The starting design was a 116-residue nanobody set against germin-like protein 8-14 from rice (Oryza sativa subsp. japonica).

Target sequence: LTQDFCVADLTCSDTPAGYPCKASVGAGDFAYHGLAAAGNTSNLIKAAVTPAFVGQFPGVNGLGISAARLDIAVGGVVPLHTHPAASELLFVTQGTVAAGFITSSSNTVYTRTLYAGDIMVFPQGLLHYQYNAGQSAAVALVAFSGPNPGLQITDYALFANNLPSAIVEKVTFLDDAQVKKLKSVLGGSG

Starting nanobody: EVQLVESGGGLVQPGRSLTLSCAASGFTIKGLETGWYRQAPGKQRELVAAIRGKLTDYADSVKGRFTISRDNAKNSIYLQMNSLRPEDTALYYCAALKILENWEYWGQGTQVTVSS

Predicted structure:
């Protein structure tokens, strides 16, 4: 930015350079209160991600950051996924989070158990996960090195779209019946 | 638009059965997590049962008595409630969820009352 800020004008379309700036701003544009409430973890993965990306928090537009709140109930998991557009910094505020990422250079899995007050980084584009193996609800603040980190979930990439089953079979060595079963669960086709 | 519409609630005696139905329109439920939640007066909304494909989960209080199912062709979700108890009295909601995308659709609810 060539000035202190560019609060997103969400009435405009996003561009590769970010949203256009609002003509007038107030103090409220630079604070977001939507992360105060816990996300709903009463679901099959027992986890919730509450975003504070540029779409929810226009004040971050052009600043190279965004945030989210992560809630993970006991036994909950954020499945293996990547953020194509940002690195992630996770700060555990409550409970215990087992987390890890997989390197691109050697396919090495790096894992750590994190307690309240601990931090961990997940480099941009790498597959990673978070899991609550503890005995109480876990909460983390996450920060991203961009306005919207993007999201690809590994299971969805393989089974929740129209990627041809024959290709999935050739690369995973799964049988046609297994691939079609997983596509039925995850909503894929082909 | 996007709608979830519950039906099948009512007043029943303890030990009886009910079937709840939820019809989705404006989107397809195939591949989504869907489920039934309930809220008793003065209490928080709680999960009753969730389903995605063949994967299911149930609240401990309803295991063995309730069965969730769905019919992708009819774009509908069902809850079979057997051996009903007074503590099952609640407003029952149908929901469709994309958890990691912070996306939820909720129905308006159908009342189930279990009393003598």
């Amino acid at each position: 930015l060539t000035q202190d800020f560019c609060v997103a004008d969400l009435t405009c379309s996003d561009t590769p350079a970010g949203y256009p700036c609002k003509a007038s701003v107030g103090a409220g544009d630079f604070a977001y209160h939507g992360l105060a409430a816990a996300g709903n973890t009463s679901n099959l993965i027992k986890a919730a991600v509450t975003p504070a990306f540029v779409g929810q928090f226009p004040g971050v537009n052009g600043l190279g950051i965004s945030a989210a709140r992560l809630d993970i109930a006991v036994g909950g998991v954020v499945p293996l996924h990547t953020h194509p557009a940002a690195s992630e910094l996770l700060f555990v505020t409550q409970g215990t989070v087992a987390a890890g990422f997989i390197t691109s250079s050697s396919n090495t899995v790096y894992t750590r158990t994190l307690y309240a007050g601990d931090i961990m980084v997940f480099p941009q584009g790498l597959l990673h996960y978070q899991y609550n193996a503890g005995q109480s609800a876990a909460v983390a603040l996450v920060a991203f090195s961009g306005p919207n980190p993007g999201l690809q979930i590994t299971d969805y990439a393989l089974f929740a779209n129209n990627l041809p089953s024959a290709i999935v079979e050739k690369v995973t060595f799964l049988d046609d019946a297994q691939v079609k079963k997983l596509k039925s669960v995850l909503g894929g086709s082909g | 638009e996007v709608q979830l519409v519950e039906s099948g609630g009512g007043l029943v005696q303890p030990g009886r059965s009910l079937t709840l139905s939820c019809a989705a329109s404006g989107f397809t439920i195939k591949g989504l997590e869907t489920g039934w939640y309930r809220q008793a007066p003065g209490k928080q909304r709680e999960l009753v049962a969730a389903i995605r494909g063949k994967l299911t989960d149930y609240a401990d209080s309803v295991k063995g008595r309730f069965t969730i199912s769905r019919d992708n062709a009819k774009n509908s979700i069902y809850l079979q409630m057997n051996s009903l108890r007074p503590e099952d009295t609640a407003l029952y909601y149908c929901a469709a969820l994309k958890i990691l995308e912070n996306w939820e659709y909720w129905g308006q609810g159908t009342q189930v009352t279990v009393s003598s």

Every structure and binding outcome here was computed, with no experimental measurement behind it. Residues are numbered sequentially along each chain rather than by an antibody scheme, and belong to the binder unless marked as the target's.

The nanobody sat over the target's Ser42 to Ile45 stretch. Framework residues Tyr37 and Leu47 met target Ser42, while Glu33 in CDR1 and Ala50 and Leu55 in CDR2 gathered around target Leu44. Arg52 hydrogen-bonded to target Tyr156. In CDR3, Ile99 and Leu100 leaned on target Ile45, and Asn102 on target Pro51.

## Leu100Val

Leu100 lay against the target's nonpolar Ile45, Pro79 and Ile153. Shortening it to valine lowered predicted affinity. Valine traded target Ile45 for Leu151, and Leu47 left target Ser42, suggesting that the shorter side chain changed how the nanobody sat.

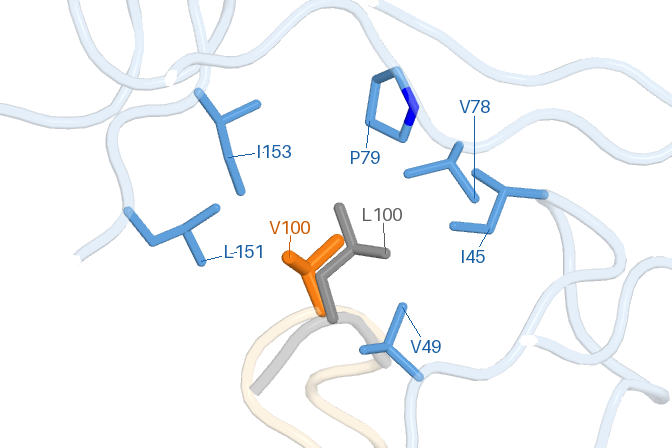
Leu100Val, with the old side chain in gray, the new one in orange, and target residues including Ile45, Pro79 and Leu151 in blue. Dashes in these pictures mark polar contacts in a single prediction; the description keeps to bonds found in a majority of the models.

## Leu100Gly

Glycine removed the same side chain entirely. Next to the current lead, this mutant was predicted to bind far worse. It had no reliable pose, so the starting interface probably depended on the leucine's hydrophobic contacts.

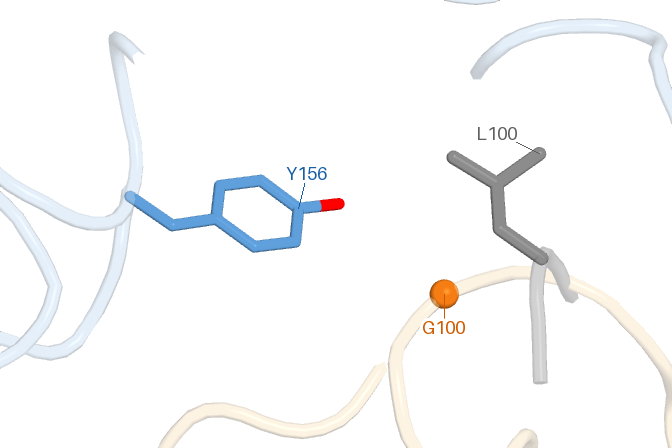
Leu100Gly near target Tyr156, with the old binder laid onto the new pose.

## Glu33Thr

Glu33 rested against target Asn43 and Leu44 and hydrogen-bonded to the latter's backbone. The threonine mutant was a far weaker predicted binder than the current lead and could not be placed with confidence. Threonine may have been too short to reach that backbone.

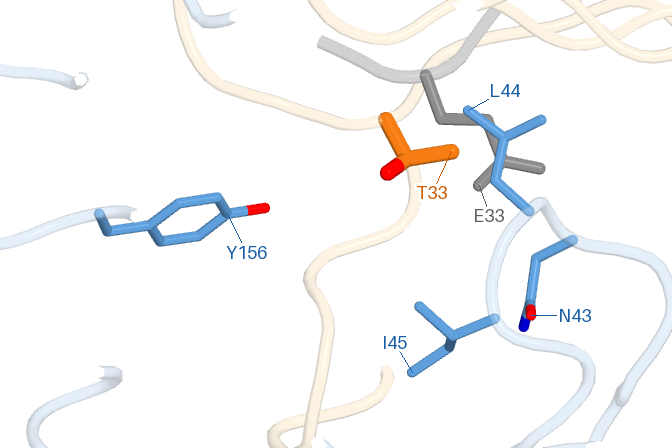
Glu33Thr beside target Asn43, Leu44 and Ile45.

## Ile99Tyr

Ile99 touched target Asn43 and Ile45. Replacing it with tyrosine left predicted affinity about the same. The ring reached target Ile45, Pro79, Ile153 and Tyr156, and hydrogen bonds appeared elsewhere, but Asn102 came off target Pro51. Gains and losses may have balanced, and the starting design remained the lead.

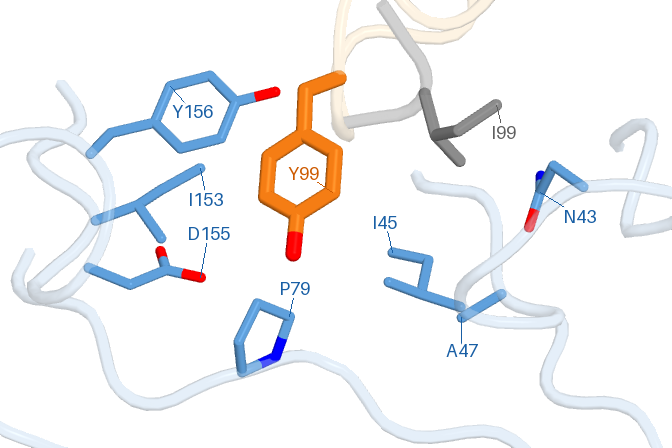
Ile99Tyr among target Ile45, Pro79, Ile153 and Tyr156.

## Gly31Ser + Ala50Met + Arg52Trp + Glu104Tyr

Gly31 in CDR1 grazed target Val185 to Gly187, and Glu104 in CDR3 grazed target Asn40. Ala50 and Arg52 held target Leu44 and Tyr156, respectively. Compared with the current lead, the mutant was modelled as binding far worse. No dependable pose emerged. The bulkier CDR2 residues may have crowded the interface, but no single mutation could be blamed.

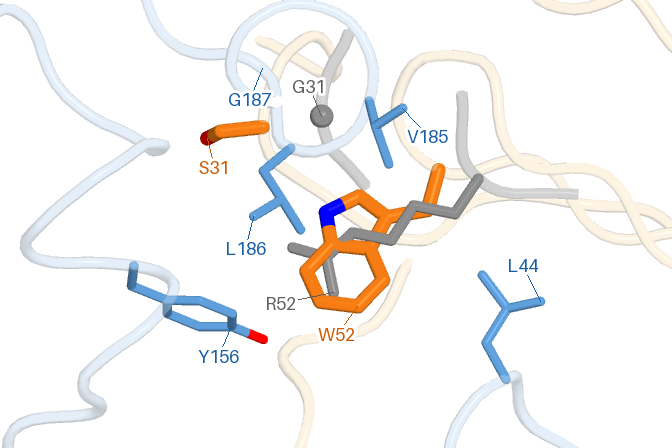
Arg52Trp and Gly31Ser with target Leu44, Tyr156 and Val185 to Gly187.

## Gly31Tyr + Leu97Ser + Leu100Lys + Glu101Trp

Gly31, Leu97 and Glu101 only brushed the target, around Val185, Asn43 and Leu151 respectively, whereas Leu100 sat on its nonpolar patch. This was a much weaker predicted binder than the current lead, with no trustworthy pose. Putting a charged lysine on that patch was one plausible cause among the four changes.

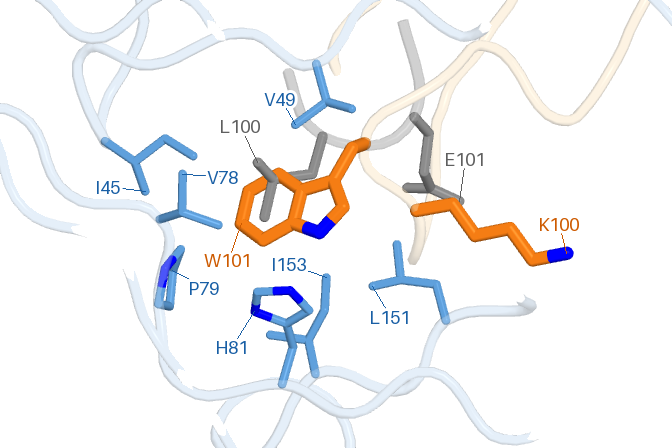
Glu101Trp and Leu100Lys near target Ile45, Val49, Leu151 and Ile153.

## Asp57Gly + Glu101Leu + Trp103Leu + Glu104Tyr

Asp57 in CDR2 skimmed target Leu44 and Lys46. In CDR3, Glu101 and Glu104 skimmed target Leu151 and Asn40, and Trp103 had no steady partner. Together, the mutations raised predicted affinity, and this mutant became the current lead.

Leu101 now pressed on target Val49, and Tyr104 lay against target Asn40 and hydrogen-bonded to it. Gly57 and Leu103 made little or no contact. Ile99 shifted from target Asn43 to Tyr156, and Leu100 from target Pro79 to Val49 and Val78. Replacing loosely engaged acids with side chains able to bury surface probably helped, though no mutation was tested alone.

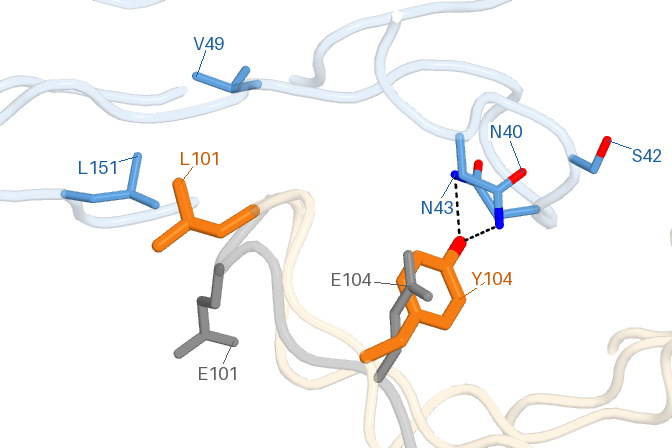
Glu104Tyr and Glu101Leu with target Asn40, Val49 and Leu151.

## Leu55Ile

Leu55 rested on target Leu44. Next to the current lead, the isoleucine mutant was predicted to bind about equally well, and it was not kept. It retained that contact and added target Val185, while Lys30 reached target Gly187 to Ser189. Either aliphatic side chain seemed adequate here.

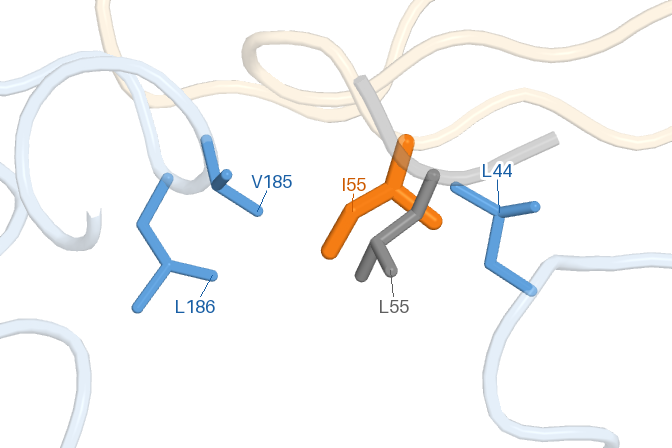
Leu55Ile beside target Leu44, Val185 and Leu186.

## Leu101Trp

Leu101 leaned on target Val49. With tryptophan there, the nanobody was a stronger predicted binder and became the current lead. The indole spanned target Val49, Phe53 and Leu151, and its broad face plausibly suited this hydrophobic patch better than leucine's shape did.

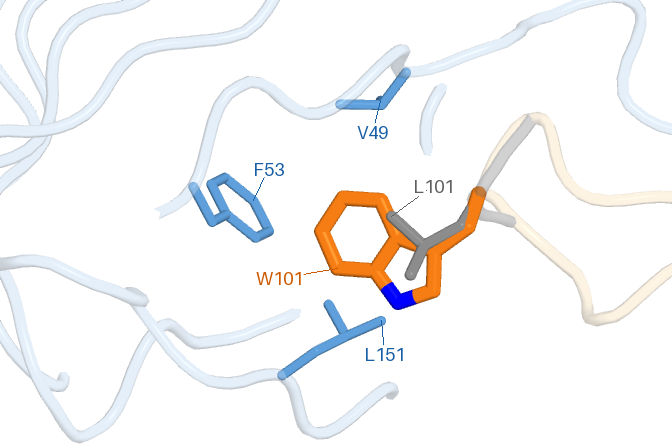
Leu101Trp with target Val49, Phe53 and Leu151.

## Leu97His

In the current lead, Leu97 near the start of CDR3 sat against target Asn43. Changing it to histidine raised predicted affinity, and the mutation was carried forward. Histidine only grazed that asparagine, so its direct contacts did not explain the gain.

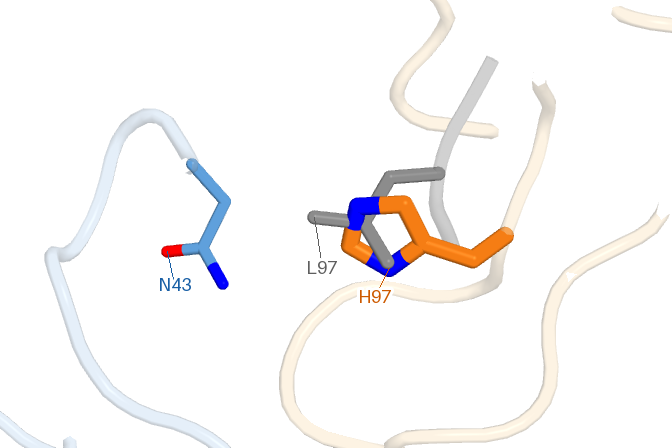
Leu97His beside target Asn43.

## Leu100Met

By now, Leu100 touched target Val49, Val78 and Leu151, and its backbone hydrogen-bonded to that of target Val49. Against the current lead, the methionine mutant was expected to bind about as well, and leucine stayed. Methionine kept those contacts and added target His81, while Arg52 formed a salt bridge with target Asp155. Both nonpolar side chains appeared to fit.

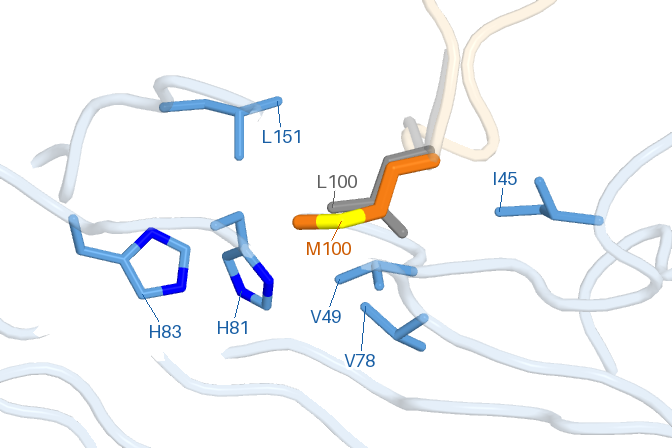
Leu100Met among target Val49, Val78, His81 and Leu151.

## Arg52His + Gly53Ala + Leu100Gly + Trp101Ile

Arg52 bonded to target Tyr156, Gly53 skirted target Ser184 to Gly187, and Leu100 and Trp101 covered the patch around target Val49. The mutant was a comparable predicted binder to the current lead and did not replace it.

His52 preserved the hydrogen bond, Ala53 met target Leu186, and Ile101 moved to target Pro51. Gly100 kept the backbone bond to target Val49. That bond, absent from the starting design, may have helped make glycine tolerable in this combination.

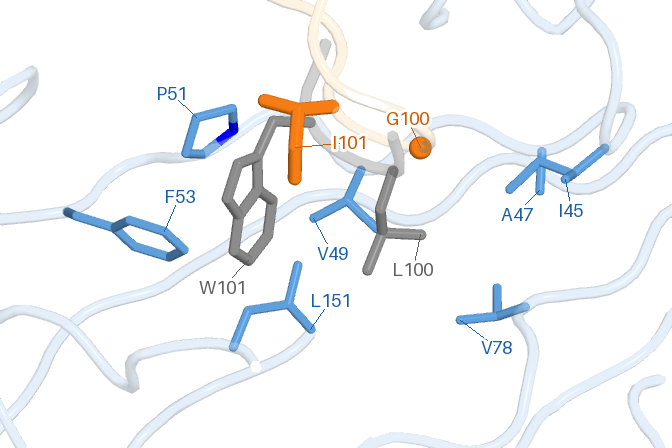
Leu100Gly and Trp101Ile near target Val49, Pro51, Phe53 and Val78.

## Arg52Tyr + Trp101Gly + Asn102Gly + Leu103Trp

Arg52 held target Tyr156, Trp101 covered its hydrophobic patch, and Leu103 touched target Pro51. Asn102 nestled against target Gly39, Ala48 and Thr50, hydrogen-bonding to that threonine and to the backbones of target Asn40 and Val49. The four mutations sharply lowered predicted affinity.

Both glycines made only glancing contact, and Trp103 had no steady partner. Tyr52 touched target Tyr156 and Leu186 without a hydrogen bond, and Leu100 lost its backbone bond to target Val49. Adjacent glycines may have loosened CDR3 from the target strand, though the other changes could also have contributed.

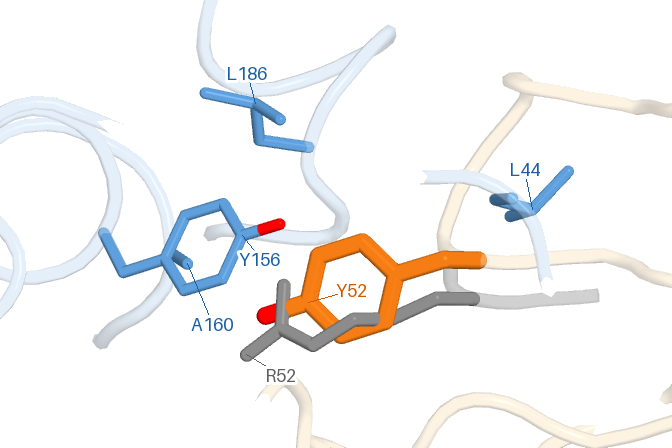
Arg52Tyr with target Leu44, Tyr156 and Leu186.

## Arg52Gln + His97Gln + Leu100Gly + Trp101Ile

Arg52 engaged target Tyr156, His97 grazed target Asn43, and Leu100 and Trp101 flanked target Val49. Next to the current lead, this mutant was predicted to bind far worse, and its pose was uncertain. The same Gly100 and Ile101 pair had been tolerated earlier, which pointed to the glutamines or the absence of Ala53.

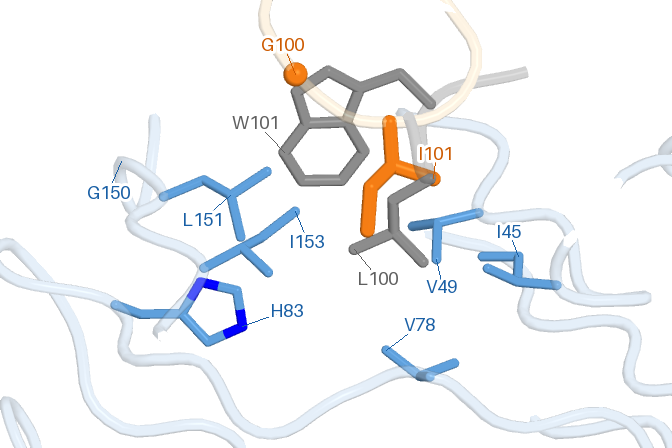
Trp101Ile and Leu100Gly near target Ile45, Val49, Val78 and Leu151.

## Trp101Val

Trp101 spanned target Val49, Phe53 and Leu151. The valine mutant was a predicted match for the current lead, which stayed in place. Valine only brushed target Val49 and Leu151, so the large ring was apparently dispensable. Changes elsewhere may have compensated: Arg52 gained a salt bridge to target Asp155, and Leu100 took over target Ile45 from Ile99.

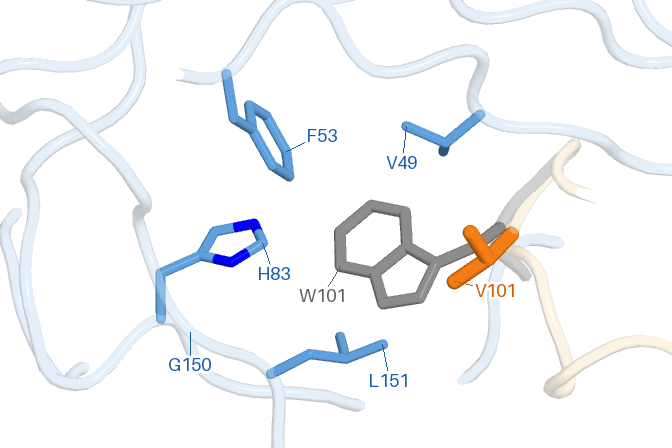
Trp101Val with target Val49, Phe53 and Leu151.

## Arg52Phe + Leu100Gly + Leu103Asp + Tyr104Phe

Arg52 and Tyr104 hydrogen-bonded to target Tyr156 and Asn40, while Leu100 and Leu103 rested on target Val49 and Pro51. These mutations lowered predicted affinity relative to the current lead. Both phenylalanines stayed in contact but lost the hydrogen bonds, Gly100 kept only its backbone bond, and Asp103 disengaged. Tyr37 also lost a bond to target Asn40. The polar and nonpolar losses probably added up.

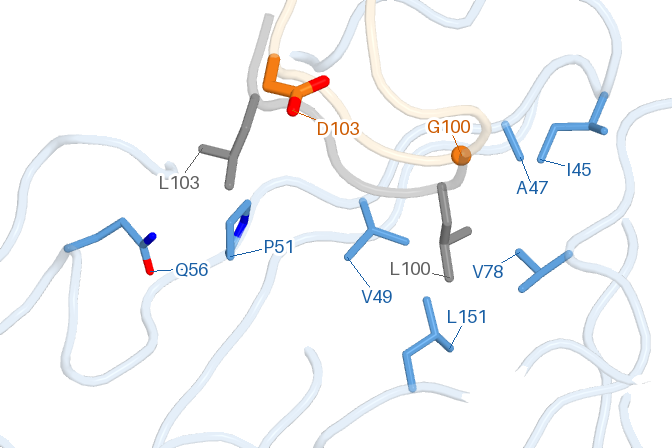
Leu100Gly and Leu103Asp near target Val49, Pro51, Gln56 and Val78.

## Trp101Tyr

This mutation put a smaller ring where Trp101 met target Val49, Phe53 and Leu151. Beside the current lead, the mutant was predicted to bind about equally well, and tryptophan stayed. Tyrosine reached the same residues, suggesting that either ring could cover the patch.

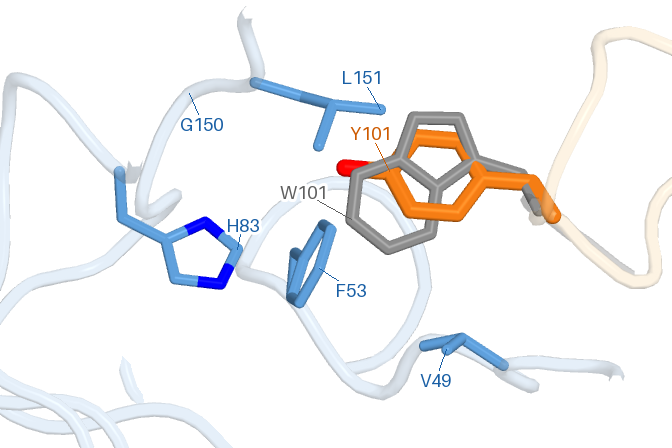
Tyr101 from the Trp101Tyr mutation, shown with the old side chain and target Val49, Phe53 and Leu151.

## The final design and its lessons

The best design was the lead established by Leu97His. It carried Asp57Gly + Leu97His + Glu101Trp + Trp103Leu + Glu104Tyr, had a confidently modelled interface, and was predicted to bind far better than the start.

Final nanobody: EVQLVESGGGLVQPGRSLTLSCAASGFTIKGLETGWYRQAPGKQRELVAAIRGKLTGYADSVKGRFTISRDNAKNSIYLQMNSLRPEDTALYYCAAHKILWNLYYWGQGTQVTVSS

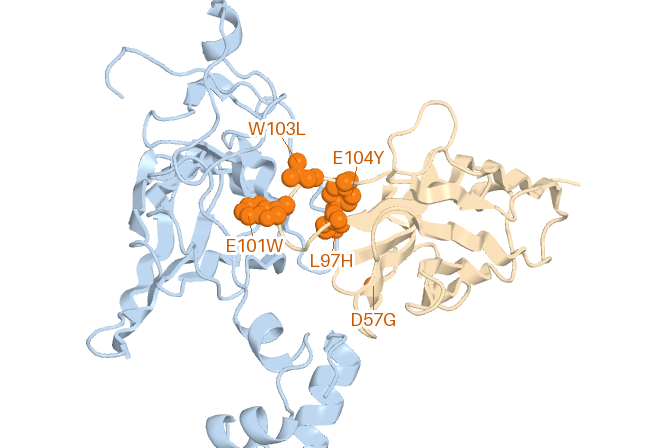
The final complex, with the target in pale blue, the binder in pale orange and the side chains that differ from the start as orange spheres.

The predictions favored a CDR3 laid against the target's Val49 strand, held by backbone hydrogen bonds from positions 100 and 102 and the polar contacts of Asn102. Around it they favored nonpolar or aromatic side chains: isoleucine or tyrosine at 99, leucine or methionine at 100, and tryptophan, tyrosine or valine at 101. Leu103 on target Pro51 and Tyr104 on target Asn40 completed that surface, although neither was tested alone. Histidine outperformed leucine at 97 for reasons the contacts did not reveal.

Outside CDR3, the favored designs kept Glu33 on the backbone of target Leu44, an aliphatic residue at 55, and Tyr37 and Leu47 by target Ser42. They also had arginine or histidine at 52 to hydrogen-bond with target Tyr156.

The predictions argued against threonine at 33, and against shrinking position 100 when its backbone was not paired with the target. Combinations that put charge at 100 or 103, placed glycines at both 101 and 102, or gave up the hydrogen bond at 52 also fared poorly, though the blame within each remained unresolved.